# Side-chain replacements in a minibinder against a LuxR-type helix-turn-helix protein

The target is an HTH luxR-type domain-containing protein from Betaproteobacteria: MQRGPDPFSSREREILNLLAAGMSDKQVARALGISDQTARKHRTHLLGKTASPNLCALLHTAVLSGWLNVPFPVAKPGSP

The starting design is an 82-residue minibinder: MSEEKRRRLIRLAEDIALSLILIRKTLEKLSGGRMSREEIVEQLEKWFRAGWNEIEEHIEDEEDRKDIKEIFERMFRERVLN

Modelled complex:
């Protein structure tokens, strides 16, 4: 589901979706073939880019803004 | 771990729990009632796990991990899930 433009590159969206699936930095690293340190840097960058103090705050913003491919049926009447 | 670090980690857990409460309310509102409570809880449990992954990075001692995890689990059960 997509509700509006997001501020992310394709790579950033990929990482956001993996984190939203409950993956740790280590799991993200393995999924993308990158180092644990690099995966952590991506997570930290996403938090900084959205002014989010922690991952769940980012996830809340992403749900409100329609930035996630939500794995459950969600009907939204429209987005701003 | 130091008492100062413990206090900071509990504060992080509280902030995460607040975010999960807001997520729950947002999912309930956006779904228009089409998500069952079970579906919402399942999603929240996934993101509770994501929140725990972030907290545990700061904790090396297993006994300290159990201590903080029990506190965070209680917040989830009592405040996020009701």
């Amino acid at each position: 589901m997509q509700r509006g433009p997001d501020p992310f590159s394709s790579r950033e969206r990929e990482i956001l979706n993996l984190l939203a699936a409950g993956m740790s930095d280590k799991q993200v690293a393995r999924a993308l073939g990158i180092s644990d340190q690099t995966a952590r840097k991506h997570r930290t960058h996403l938090l900084g880019k959205t002014a989010s103090p922690n991952l769940c705050a980012l996830l809340h913003t992403a749900v409100l803004s329609g930035w996630l491919n939500v794995p459950f049926p969600v009907a939204k009447p429209g987005s701003p | 771990m130091s008492e100062e670090k413990r206090r900071r980690l509990i504060r992080l857990a509280e902030d995460i729990a607040l975010s999960l409460i807001l997520i729950r309310k947002t999912l309930e509102k956006l779904s228009g009632g089409r998500m069952s409570r079970e579906e919402i809880v399942e999603q929240l449990e996934k993101w509770f796990r994501a929140g725990w992954n972030e907290i545990e990075e700061h904790i090396e001692d297993e006994e300290d991990r159990k201590d903080i995890k029990e506190i965070f689990e209680r917040m989830f059960r009592e405040r996020v899930l009701n």

The site combines a largely nonpolar surface (target Ala20, Cys56, Leu59, Val63 and Phe72) with a polar edge (target Ser24, Asp25, Arg40 and Arg43). The binder's first helix lies along target Cys56 and His60, while its second reaches from the nonpolar surface to the polar edge. All structures and outcomes here are computed, with nothing measured in a lab. Each step modifies the running best, initially the starting design.

Step 1. Variant I16V/L22Y/W47I is predicted to be affinity-lowering. Binder Trp47 hydrogen-bonds to the target's Ala20 backbone and rests against its Ala20, Leu59, Val63 and Leu68; isoleucine keeps only Leu59. Binder Val16 also loses target Asn54, while Tyr22 still meets target His60. Reduced coverage at position 47 is a plausible cause, though it is not isolated.

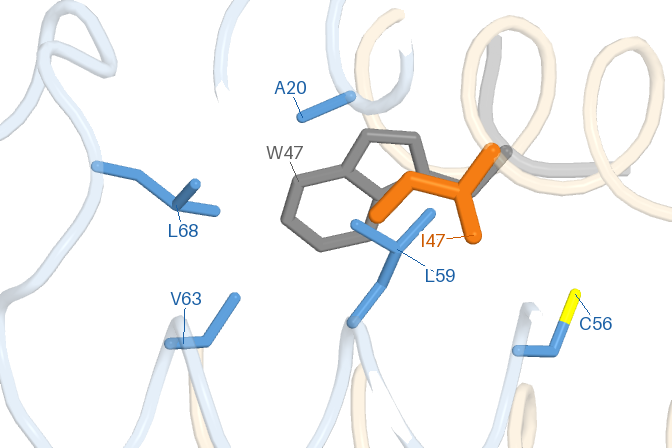
W47I near target Ala20, Leu59, Val63 and Leu68, with the old side chain gray, the new one orange and target residues blue. The close-ups each come from a single predicted structure, whose polar contacts are dashed; only those that persist from model to model count as bonds in the text.

Step 2. The I23Q/L30Y/A50I variant is expected to bind far worse. It cannot be placed reliably, so its contacts are unknown. Glutamine puts a polar amide where binder Ile23 met target Leu59 and His60, and the other replacements add bulk near target Val63 and Leu55. Any of them could be responsible.

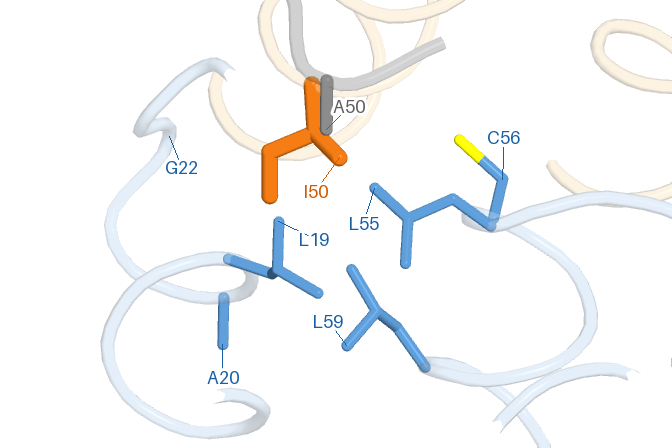
A50I beside target Leu19, Gly22, Leu55 and Leu59.

Step 3. W52I weakens predicted binding. Neither side chain at this second-helix position steadily touches the target, yet binder Lys46 loses target Ala21, and binder Asn53 loses its hydrogen bond to the target's Gly22 backbone. The tryptophan may support the helix's placement indirectly.

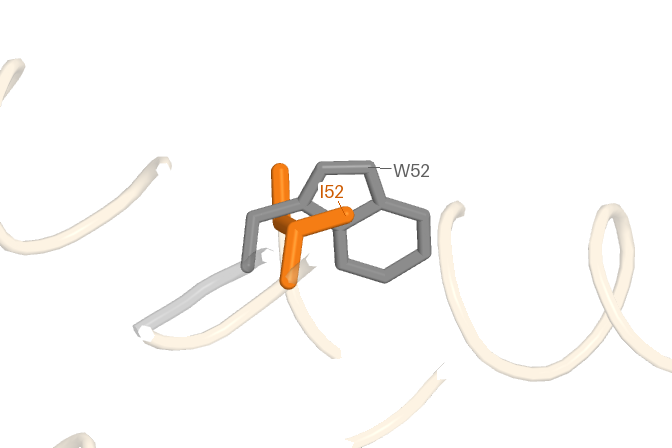
W52I, with no target residue close enough to draw.

Step 4. Introduced into this binder, R7E/I16M/E39Q is a predicted improvement for binding, and it becomes the running best. Binder Met16 meets target Asn54 and Cys56 as isoleucine did, while positions 7 and 39 make no steady contact. Flexible methionine may fit more comfortably, but the contacts do not explain the gain: binder Thr26 even loses its hydrogen bond to target His60, and binder Leu27 loses target Phe72.

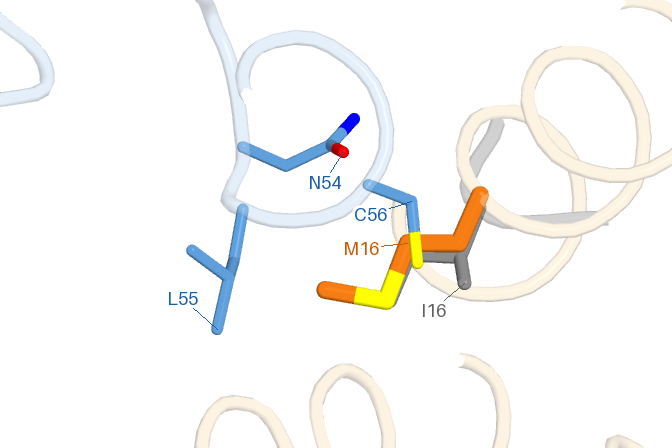
I16M beside target Asn54, Leu55 and Cys56.

Step 5. After M16F/I23Q/N53Q, the binder is expected to show a large loss in affinity relative to the running best. No dependable pose emerges. A rigid ring beside target Cys56, an amide beside target Leu59 or a longer side chain beside target Ser24 could each disturb the fit.

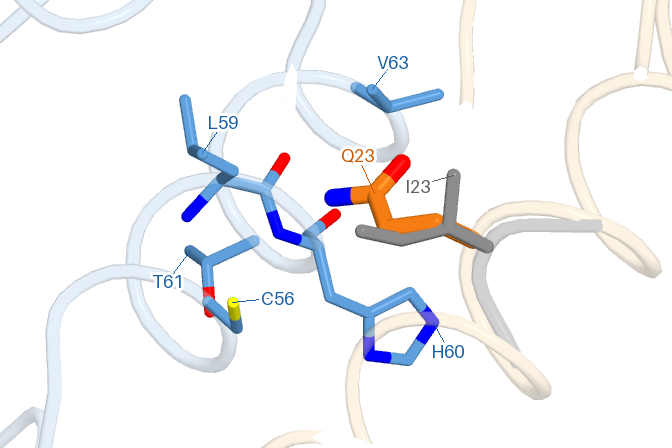
I23Q laid onto the earlier design's pose, near target Cys56, Leu59, His60 and Val63.

Step 6. Variant S19I/R34W/A50Y is computed to be strongly affinity-lowering, and its placement is uncertain. Binder Ser19 lay against target Cys56, and binder Ala50 grazed target Leu19, Gyl22 and Leu55, so larger side chains may crowd both spots. The loop tryptophan, replacing an arginine that only brushed the target, may also contribute.

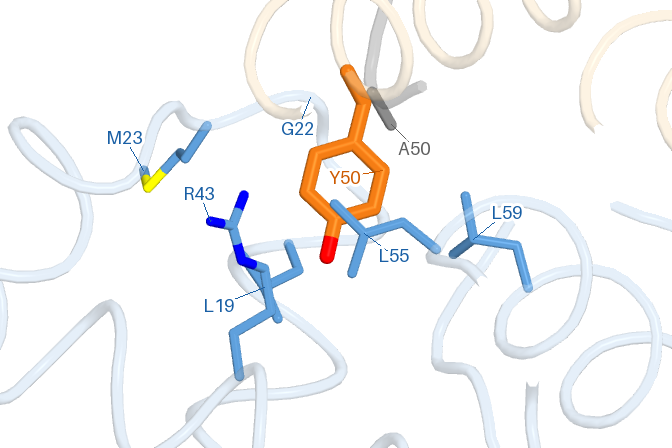
A50Y among target Leu19, Gly22, Met23 and Leu55.

Step 7. The W47N/R49Q/A50H variant is predicted to bind far worse, with no trustworthy arrangement of the complex. Small, polar asparagine is unlikely to cover the nonpolar patch beneath binder Trp47. Histidine also enlarges position 50, and glutamine removes a charge near target Ala21, so the causes cannot be separated.

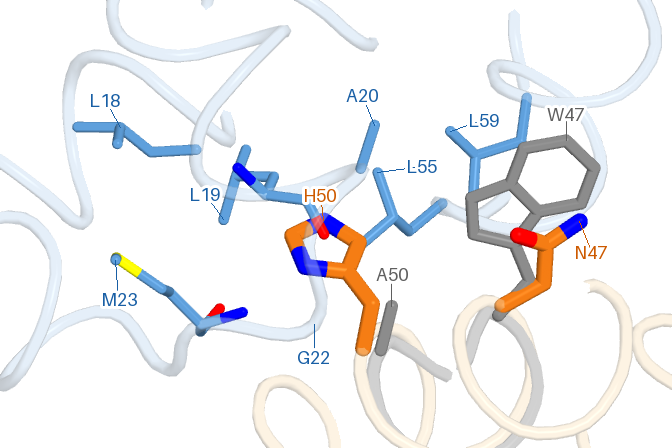
W47N and A50H laid onto the earlier design's pose, near target Leu19, Ala20, Gly22, Leu55 and Leu59.

Step 8. L27F has essentially no effect on predicted binding. Binder Leu27 only skims target Val63, whereas phenylalanine settles against both Val63 and Phe72 of the target. Added contact does not necessarily bring a gain, and the running best keeps leucine.

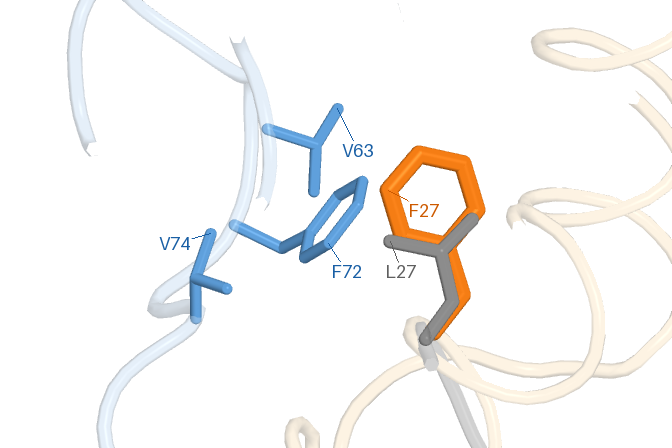
L27F beside target Val63, Phe72 and Val74.

Step 9. Introduced together, L12F and L20F are a major setback for modelled binding. These first-helix leucines rested on target Asn54 and Cys56, respectively. The wider rings may not fit there, although the pose is too uncertain to show this.

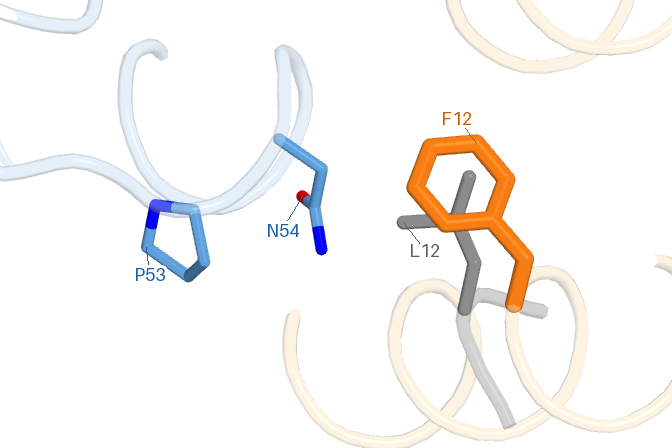
L12F beside target Pro53 and Asn54.

Step 10. After L12I/E54Q, the binder shows a predicted loss in affinity. Binder Gln54 keeps the hydrogen bond to the target's Leu55 backbone but, being neutral, gives up the salt bridge with target Arg43. Binder Ile12 also has less contact with target Asn54 than leucine had. Either loss could matter.

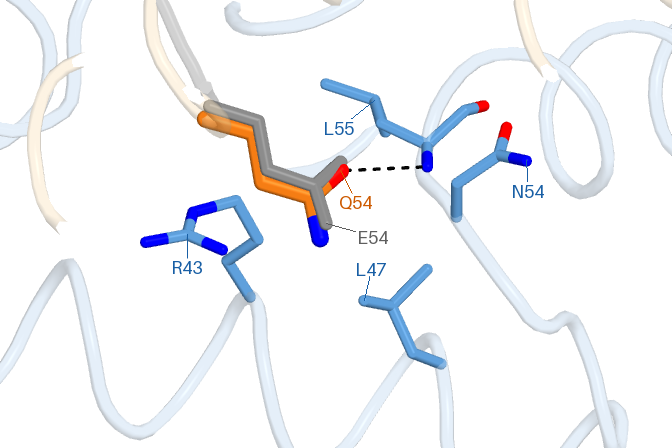
E54Q near target Arg43, Leu47, Asn54 and Leu55.

Step 11. Variant L20V/K46W/E57H is predicted to lower affinity sharply. Binder Val20 retains target Cys56, and binder Trp46 extends from target Ala21 to Gly22 and Pro77. At binder position 57, histidine turns a like-charge encounter with target Asp25 into a hydrogen bond, but forfeits the salt bridge with target Arg43. That loss may outweigh the new contacts.

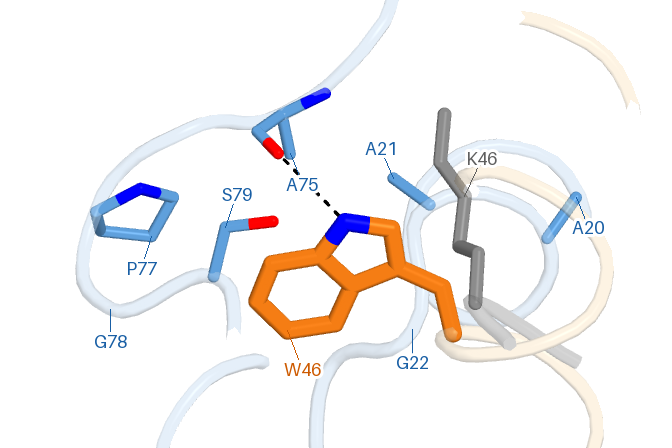
K46W near target Ala21, Gly22 and Pro77.

Step 12. The L27F/A50I/E54W variant is expected to bind far worse. L27F was neutral alone, which points toward the other replacements. Binder Ile50 presses against target Ala20, Gly22, Leu55 and Leu59, perhaps too closely. Binder Trp54 hardly reaches target Arg43, losing both the salt bridge and the backbone hydrogen bond that glutamate made.

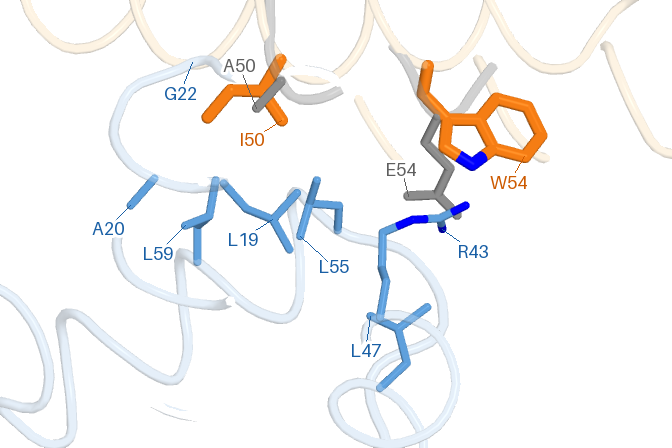
A50I and E54W near target Gly22, Arg43, Leu55 and Leu59.

Step 13. I23T/H58M improves predicted binding, and both replacements join the running best. Binder Thr23 keeps target His60 but leaves target Leu59; position 58 has no steady contact before or after. Binder Thr26 regains its hydrogen bond to target His60, and binder Arg49 now meets target Gly22. Compact, branched threonine may let the helix settle where longer glutamine might not, though neither replacement is tested alone.

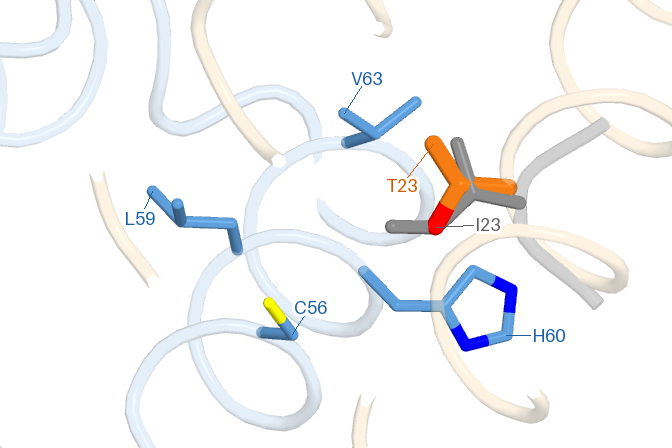
I23T beside target Cys56, Leu59, His60 and Val63.

Step 14. Introduced into the running best, Q43V/A50E is a large predicted setback. Binder Val43 picks up target Val74. Binder Glu50 reaches beyond target Leu55 to Gly22, Met23 and Ser24, while binder Asn53 loses its hold on that loop. The longer, charged side chain plausibly displaces its neighbour.

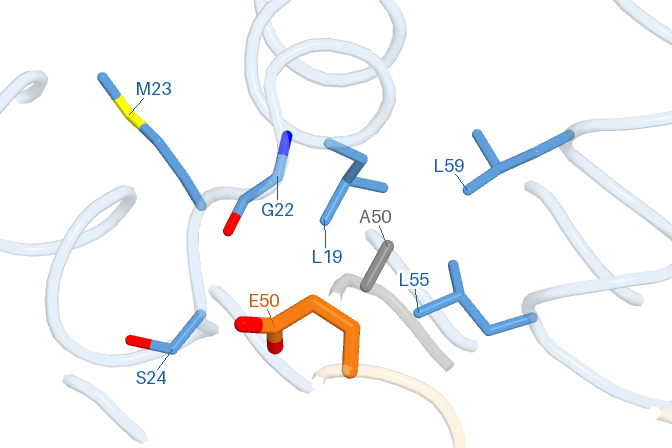
A50E near target Gly22, Met23, Ser24 and Leu55.

Step 15. After N53D, the binder shows a large computed loss in affinity. Aspartate still touches target Ser24, but the hydrogen bond to the target's Gly22 backbone disappears, as does binder Arg49's contact there. The likely reason is that aspartate lacks asparagine's hydrogen-bond donor; repulsion from target Asp25 may add to the cost.

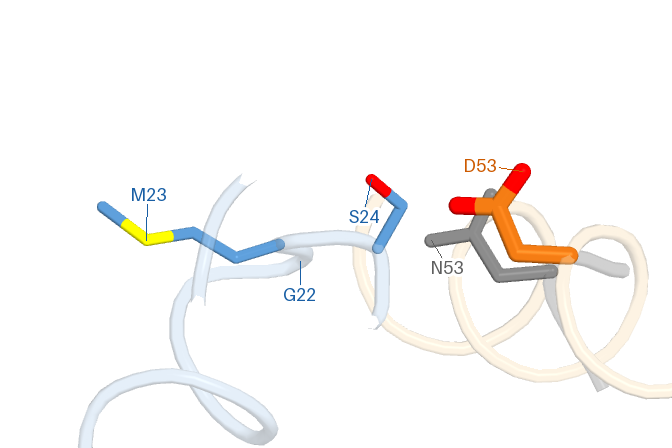
N53D beside target Gly22, Met23 and Ser24.

Step 16. Variant W47F is predicted to be affinity-enhancing and becomes the running best. Phenylalanine gives up the backbone hydrogen bond but still covers target Ala20, Leu59 and Val63, and binder Thr26 gains contact with target Val63. Alongside the isoleucine and asparagine variants, this suggests that aromatic coverage matters more here than the hydrogen bond.

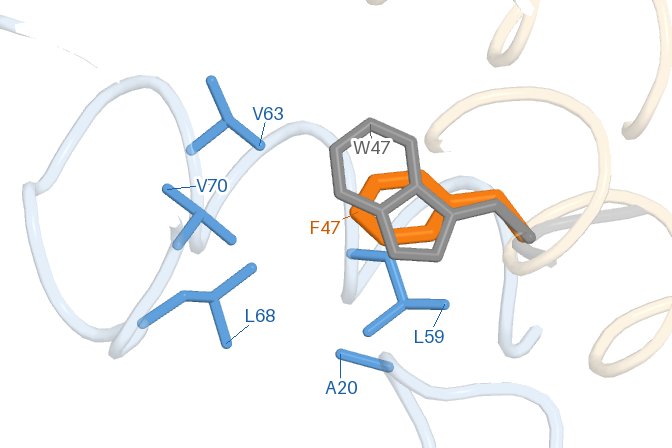
W47F against target Ala20, Leu59, Val63 and Leu68.

The overall best carries R7E, I16M, I23T, E39Q, W47F and H58M, and is predicted to bind far better than the start: MSEEKRERLIRLAEDMALSLILTRKTLEKLSGGRMSREQIVEQLEKFFRAGWNEIEEMIEDEEDRKDIKEIFERMFRERVLN

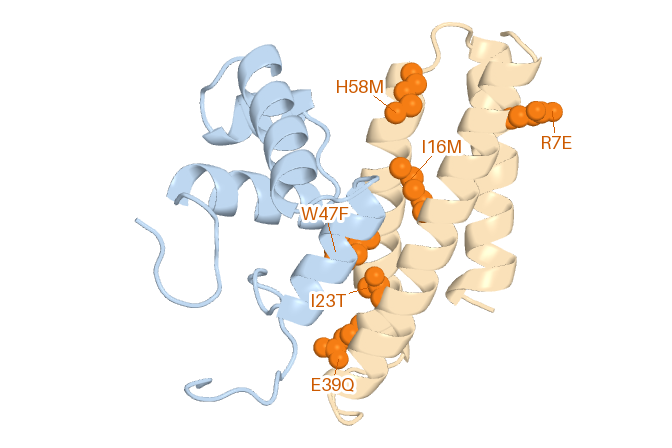
The final complex, with the target pale blue, the binder pale orange and side chains that differ from the start as orange spheres.

For this target, the predictions favor an aromatic side chain at binder position 47, preferably phenylalanine, over target Ala20, Leu59 and Val63. At the polar edge, they favor binder Asn53 as a donor to the target's Gly22 backbone. Combined replacements also point, less directly, to a small residue at binder position 50 and to glutamates at 54 and 57, which finish bonded to the target's Leu55 backbone and Arg43, respectively.

Along the first helix, the favored binder sets Leu12, Met16, Ser19 and Leu20 around target Asn54 and Cys56, with Leu22, Thr23 and Thr26 near target His60. The predictions argue against N53D and W52I individually. More tentatively, they disfavor enlarging binder Ala50, removing the charge at 54 or 57, placing glutamine at 23, or adding rings at 12, 16 or 20.